# Tuning a helical minibinder against a Fic family protein

Target, a Fic family protein from Gammaproteobacteria: VLDGKRVLGLPREIQEVRNAFSAYEVMPEWQPSLRDDLLAAHALLMHGLIDDAGSYRRGGVGIYRGERLLHMAPPANRVPQLMDDLLAWLSRCELHPLIASCVFHFEFEFIHPFAGGNRRMGRLWQTLI

Starting binder, 63 residues: MTREEADRILREAREGLNRAADRLFREFVPEELLEAPGAQEFRADLIEASHQPAKDYIKRVLQ

Modelled complex:
Amino acid sequence: VLDGKRVLGLPREIQEVRNAFSAYEVMPEWQPSLRDDLLAAHALLMHGLIDDAGSYRRGGVGIYRGERLLHMAPPANRVPQLMDDLLAWLSRCELHPLIASCVFHFEFEFIHPFAGGNRRMGRLWQTLI
Amino acid sequence: MTREEADRILREAREGLNRAADRLFREFVPEELLEAPGAQEFRADLIEASHQPAKDYIKRVLQ
Repeated sequence: VLDGKRVLGLPREIQEVRNAFSAYEVMPEWQPSLRDDLLAAHALLMHGLIDDAGSYRRGGVGIYRGERLLHMAPPANRVPQLMDDLLAWLSRCELHPLIASCVFHFEFEFIHPFAGGNRRMGRLWQTLI
Repeated sequence: MTREEADRILREAREGLNRAADRLFREFVPEELLEAPGAQEFRADLIEASHQPAKDYIKRVLQ
């Protein structure tokens, strides 16, 4: 390394840390019920890590514990409407923020709308709410 | 926040989680798999994962 810009660890891990800082830095500007903000957050969080950063998944996804498949997420063609319904629910929700954040997180992770980064996005959005 | 208010919030959050789970699992999990151990395990784990941050927050606030 000629000037010390190379750090310990893999470049991917460094990219993950940078992305997380970027997302948290912008987080106060996002409204939790706006789809464009959700997509922008995923784009920042997953920048350089996956090809579909900032876009809903186009294929099926399974949810596993270890090697065991626990659940197949809804078909990809249902994802845009399911997420729009969830965000509309959030925008009209009058529940205590703690209650709303729990329910949102459950539905978000059930739908599993992205090809990757769903857990990180779910935690980020739960914090935002 | 009082302890009574905190208990209500946590109870209502769990009730909301159960309602969301009932709705989503009924729509998207094949009927023959609804009672399967894998589906029930996922349901329970996701409910708890979704509820835990609210419990943690309230614990900190009430200290």

The binder's two helices lie across a helical patch of the target that includes Leu98, Ile99, Cys102, Phe106 and Phe110. Helix 2 also reaches neighbouring target strands bearing Ile63, Arg65, Arg68, Leu70 and His71. All structures and outcomes here are computed, and none has been checked by experiment.

## The salt bridges and their neighbours

The first mutant combines E27V and F42L. Binder Glu27 forms a salt bridge with the target's Arg78, while Phe42 rests against its Ile63, Leu70, His71 and Phe110. The pair is far inferior to the start by the score. No reliable pose emerges, and either the lost charge or the lost ring could be responsible.

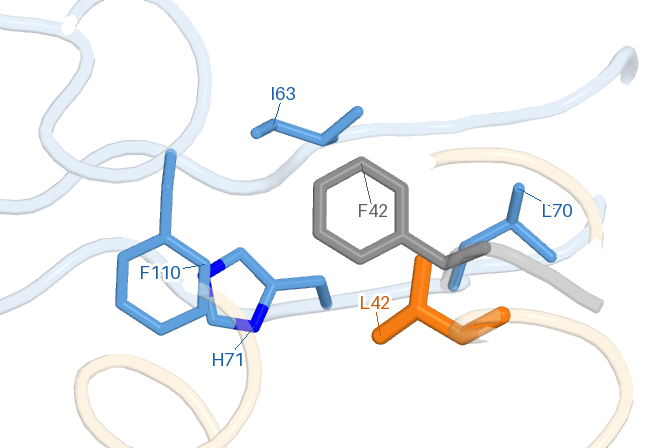
F42L, overlaid on the earlier pose, with the old side chain gray, the new one orange and target Ile63, Leu70, His71 and Phe110 blue. Here and below, any dashes link polar atoms that lie close in one sampled model; only those that persist from model to model count as bonds in the text.

D45Q and Y57L alter an aspartate paired with target Arg65 and a tyrosine lying on target Leu98. This mutant also scores far below the start, with no trustworthy pose. Removing the salt bridge may contribute, but the two effects cannot be separated.

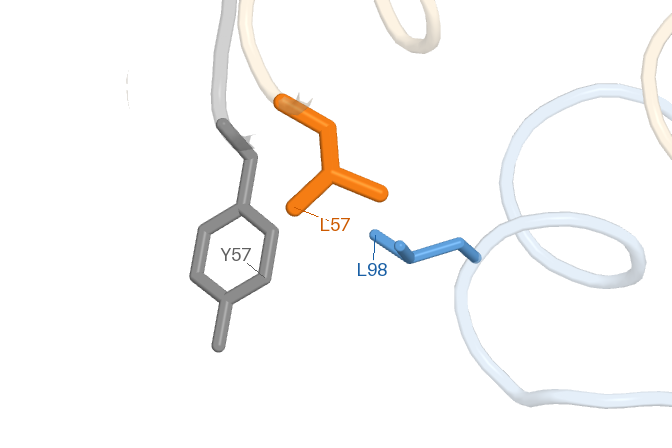
Y57L near target Leu98, overlaid on the earlier pose.

## Helix 1 and the central patch

A20S adds a hydroxyl where alanine touches target Glu107. The score is essentially unchanged, so the starting design remains the current lead. Serine hydrogen-bonds to Glu107 and touches target Phe106, perhaps only repaying the cost of shielding a polar group from water.

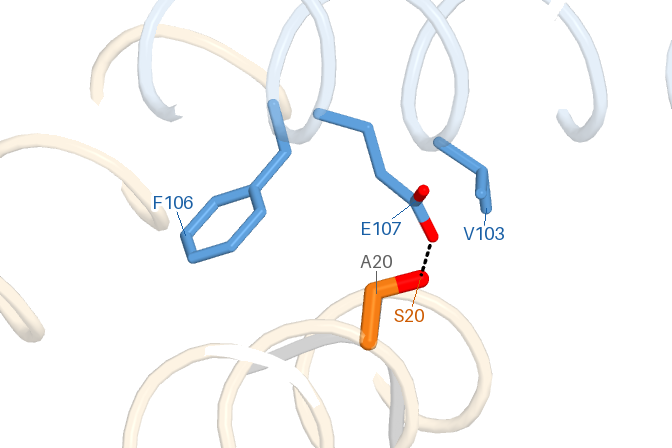
A20S beside target Val103, Phe106 and Glu107.

E12Q neutralizes a glutamate resting on target Ile99. The result is a tie, and the mutation is set aside. Glutamine keeps the contact, suggesting that charge matters little here.

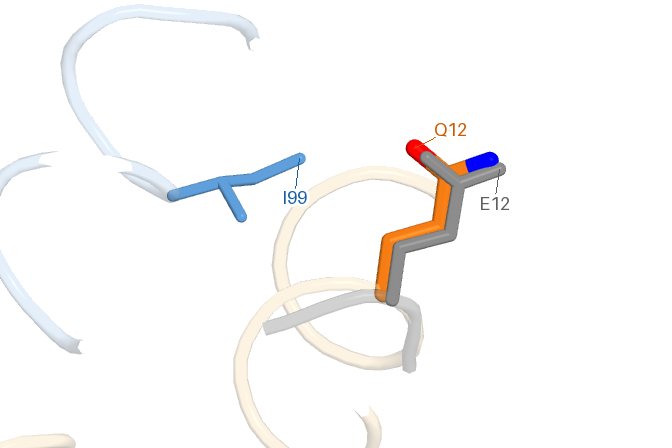
E12Q beside target Ile99.

Next come F25W, A39S and R43T. Binder Phe25 sits against target Phe110, while Ala39 and Arg43 only graze target Leu70 and Phe106, respectively. By the score, the trio is inferior. Thr43 now contacts Phe106, but Trp25 hardly reaches Phe110. Binder Phe42 also loses Phe110, and Glu41 loses its bridge to target Arg68, so the changes may shift the helices unfavorably.

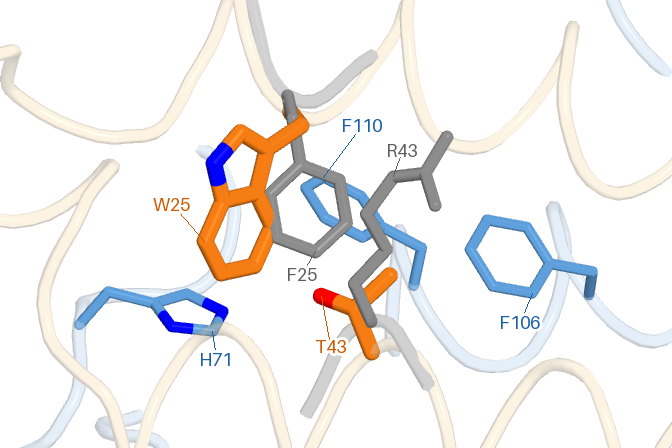
F25W and R43T with target His71, Phe106 and Phe110.

L17K replaces a leucine nestled against target Cys102 and Phe106. It proves far inferior to the current lead. No dependable pose is found, probably because a charge is costly to bury in this nonpolar patch.

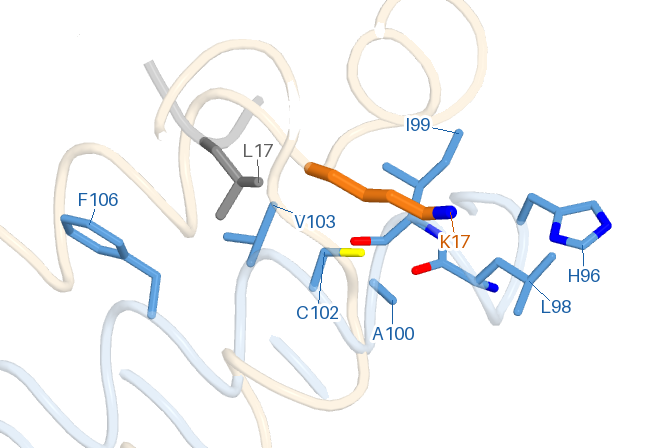
L17K, overlaid on the earlier pose, among target residues including Ile99, Cys102 and Phe106.

## The loop and the target's strands

A20S, at the alanine beside target Glu107, returns with F42I, at the ring touching target Ile63, Leu70 and His71. The mutant scores level with the current lead and is not kept. Ser20 repeats its hydrogen bond, and Ile42 holds only Ile63 and Leu70, while binder Val29 picks up His71. A ring at position 42 is evidently dispensable in this setting.

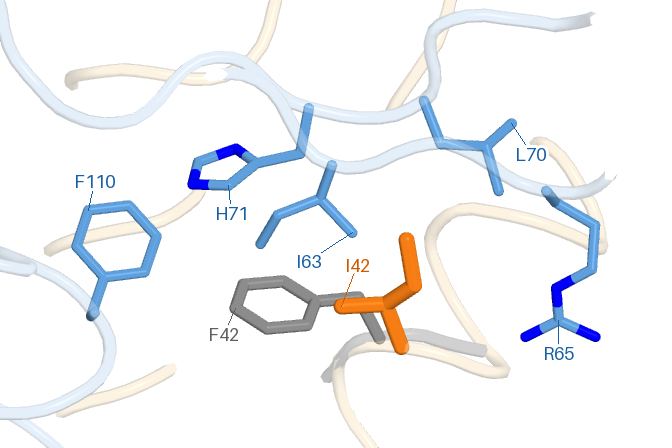
F42I with target Ile63, Arg65, Leu70, His71 and Phe110.

V29Y enlarges a loop valine with no lasting target contact, and G38A adds a methyl to a glycine that skims target Leu70. Superior by the score, this mutant becomes the current lead. Tyr29 hydrogen-bonds to target His71 and lies against it and Phe110, which binder Phe42 no longer touches. Ala38 settles on Leu70 and may also steady helix 2. Either mutation could supply the gain.

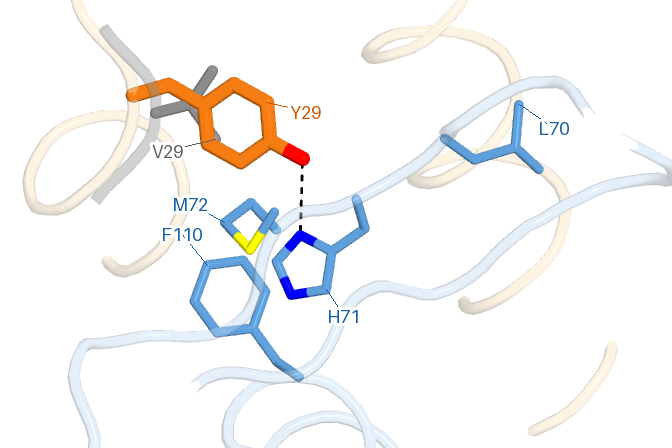
V29Y with target Leu70, His71, Met72 and Phe110.

E41W, F42H and I58L follow. Binder Glu41 bridges target Arg65 and Arg68, Phe42 covers target Ile63, Leu70 and His71, and Ile58 touches target Leu98. The score marks the combination as inferior. Trp41 merely leans on Arg65, His42 trades His71 for Phe110, and Leu58 keeps its contact. Binder Asp45 loses its salt bridge and Tyr29 its hydrogen bond, so a disrupted polar network is a plausible cause.

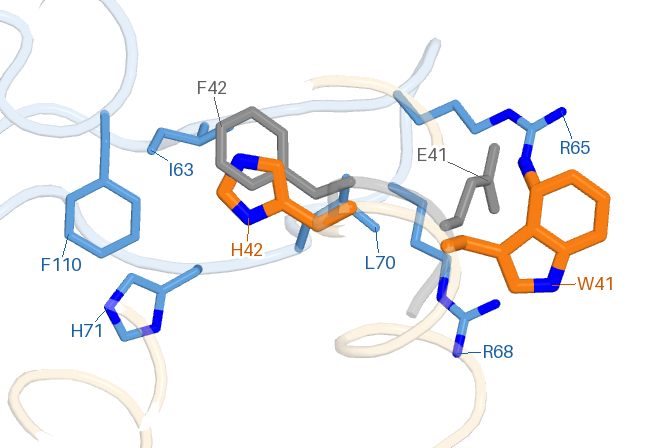
F42H and E41W with target residues including Arg65, Arg68, Leu70 and His71.

F42M swaps the same ring for a flexible chain, while A54S modifies an alanine just brushing target Cys102. The pair falls far below the current lead. With no convincing pose, the cause remains open.

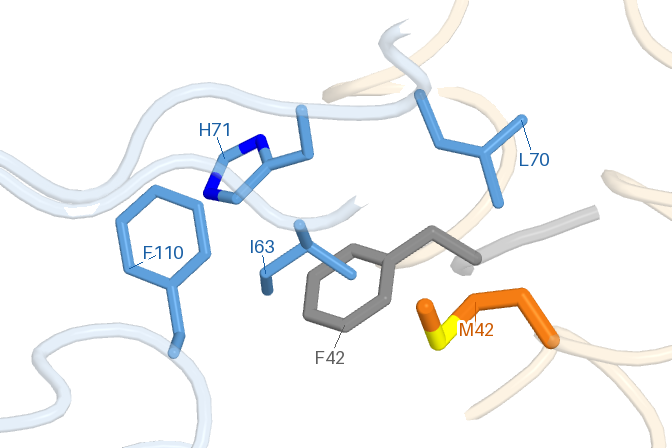
F42M with target Ile63, Leu70, His71 and Phe110.

## Positions around the rim

A20S, next to target Glu107, now joins Q40L and A44R, at two helix 2 positions without steady target contacts. This mutant is superior by the score, and all three mutations carry forward. Ser20 again bonds to Glu107, and binder Phe28 gains target Pro75, but Leu40 and Arg44 make no lasting contact. Since A20S alone was neutral earlier, the other two may help indirectly, though the contacts do not show how.

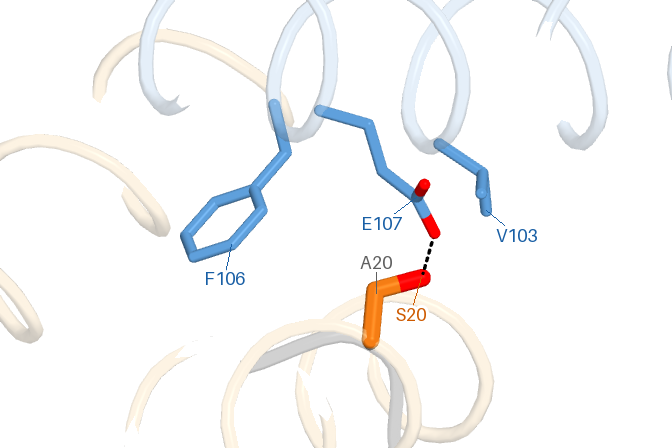
A20S with target Val103, Phe106 and Glu107.

Y57K replaces the tyrosine on target Leu98. The score rates it far superior, making it the current lead. Lys57 scarcely touches Leu98, so the contacts do not explain the gain. Lysine may simply suit an exposed edge better than a bulky ring does.

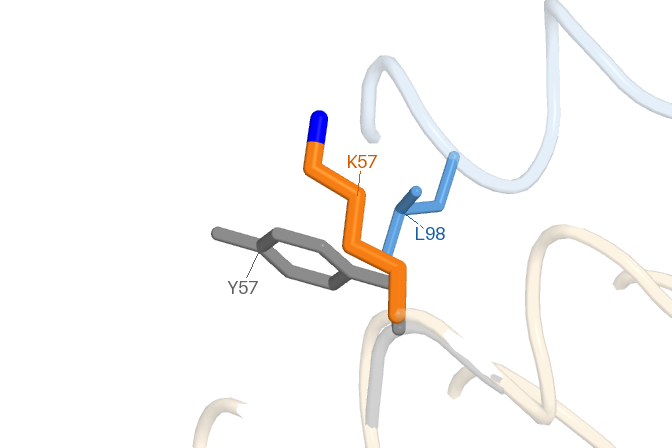
Y57K near target Leu98.

## The hydrophobic contacts along both helices

L17I and F42P change the leucine on target Cys102 and Phe106 and the ring on the target's strands. The mutant is far inferior and lacks a credible pose. Proline probably disrupts helix 2, obscuring any effect of isoleucine.

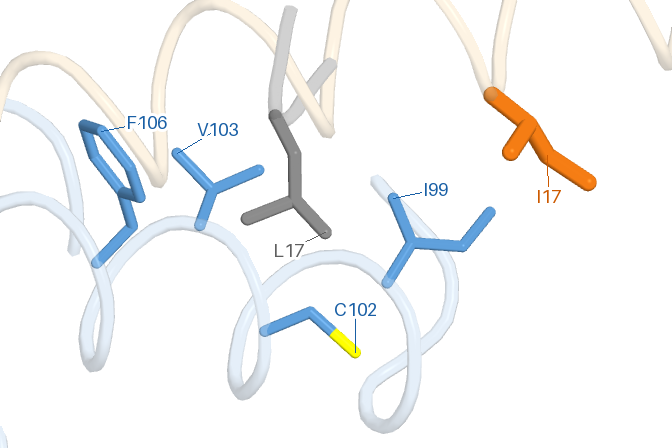
L17I, overlaid on the earlier pose, with target Ile99, Cys102, Val103 and Phe106.

L17P, A21L and Y29I alter two residues touching target Phe106 and the tyrosine bonded to target His71. Together they score far below the current lead, and no pose can be trusted. Proline could break helix 1, leucine could crowd Phe106, and isoleucine cannot supply the hydrogen bond.

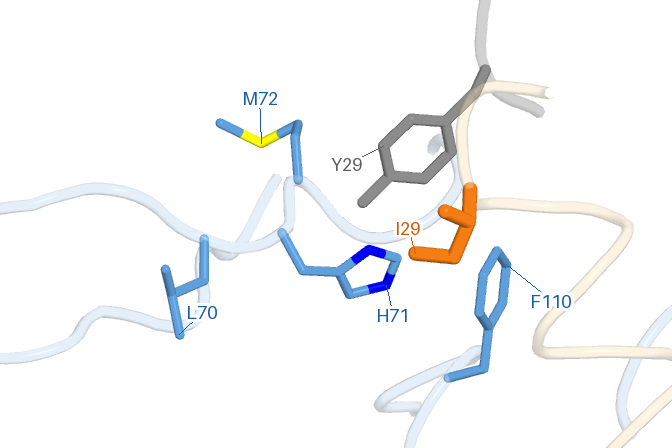
Y29I, overlaid on the earlier pose, with target Leu70, His71, Met72 and Phe110.

I9D changes an isoleucine against target His96, Leu98 and Ile99, while Y29L replaces the tyrosine on target His71 and Phe110. By the score, this pair is far inferior. Asp9 retains only glancing contacts, and Leu29 keeps its packing without the hydrogen bond. Binder Ala38 and Glu41 also lose target Leu70. A charge facing nonpolar residues is a likely liability, although neither mutation is tested alone.

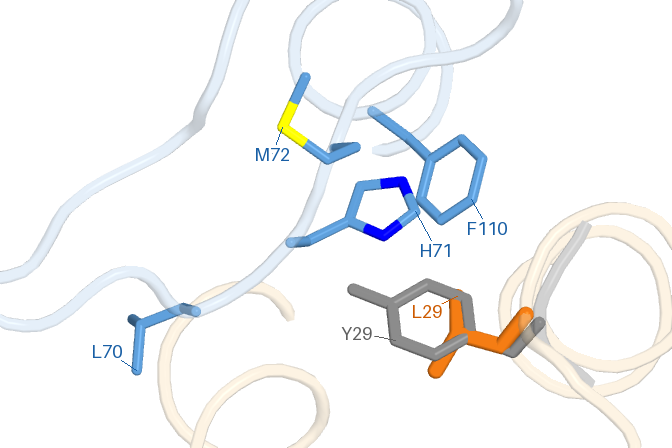
Y29L with target Leu70, His71, Met72 and Phe110.

F25Y adds a hydroxyl to the ring on target Phe110, and L46N replaces a leucine touching target Phe106, Glu109 and Phe110. The score barely moves, and the current lead stands. Tyr25 stays on Phe110, while Asn46 hydrogen-bonds to the backbone of Phe106, perhaps offsetting its reduced packing.

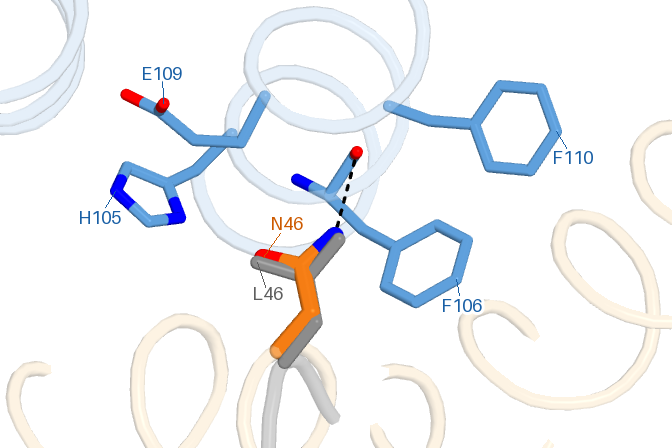
L46N with target His105, Phe106, Glu109 and Phe110.

## The interface as a whole

The best design carries A20S, V29Y, G38A, Q40L, A44R and Y57K. It is far superior to the start by the score, with a confidently predicted interface.

Final sequence: MTREEADRILREAREGLNRSADRLFREFYPEELLEAPAALEFRRDLIEASHQPAKDKIKRVLQ

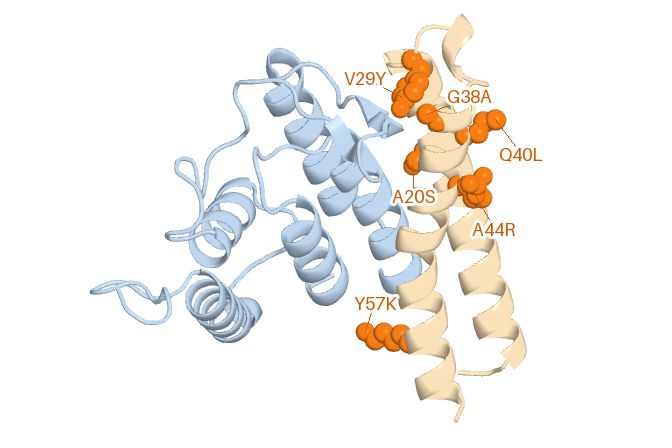
The final complex, with the target pale blue, the binder pale orange and changed side chains as orange spheres.

The predictions favor nonpolar binder side chains along the target's helical patch: Ile9 against Leu98 and Ile99, Leu17 against Cys102 and Phe106, and Leu24, Phe25 and Phe28 around Phe110. At the target's strands, they favor Tyr29 bonded to His71, together with Ala38 on Leu70. Binder position 42 accommodates phenylalanine or isoleucine, whereas its other replacements appear only in inferior combinations.

Around this core, the best-scoring design keeps acids at binder positions 27, 41 and 45 facing the target's arginines, and Ser20 and Arg23 facing its Glu107. Lysine outscores tyrosine at position 57, and positions 12 and 46 tolerate polar amides. The predictions argue against a charge at position 17 and, less directly, against a charge at position 9, prolines within the helices and combinations that break the salt bridges.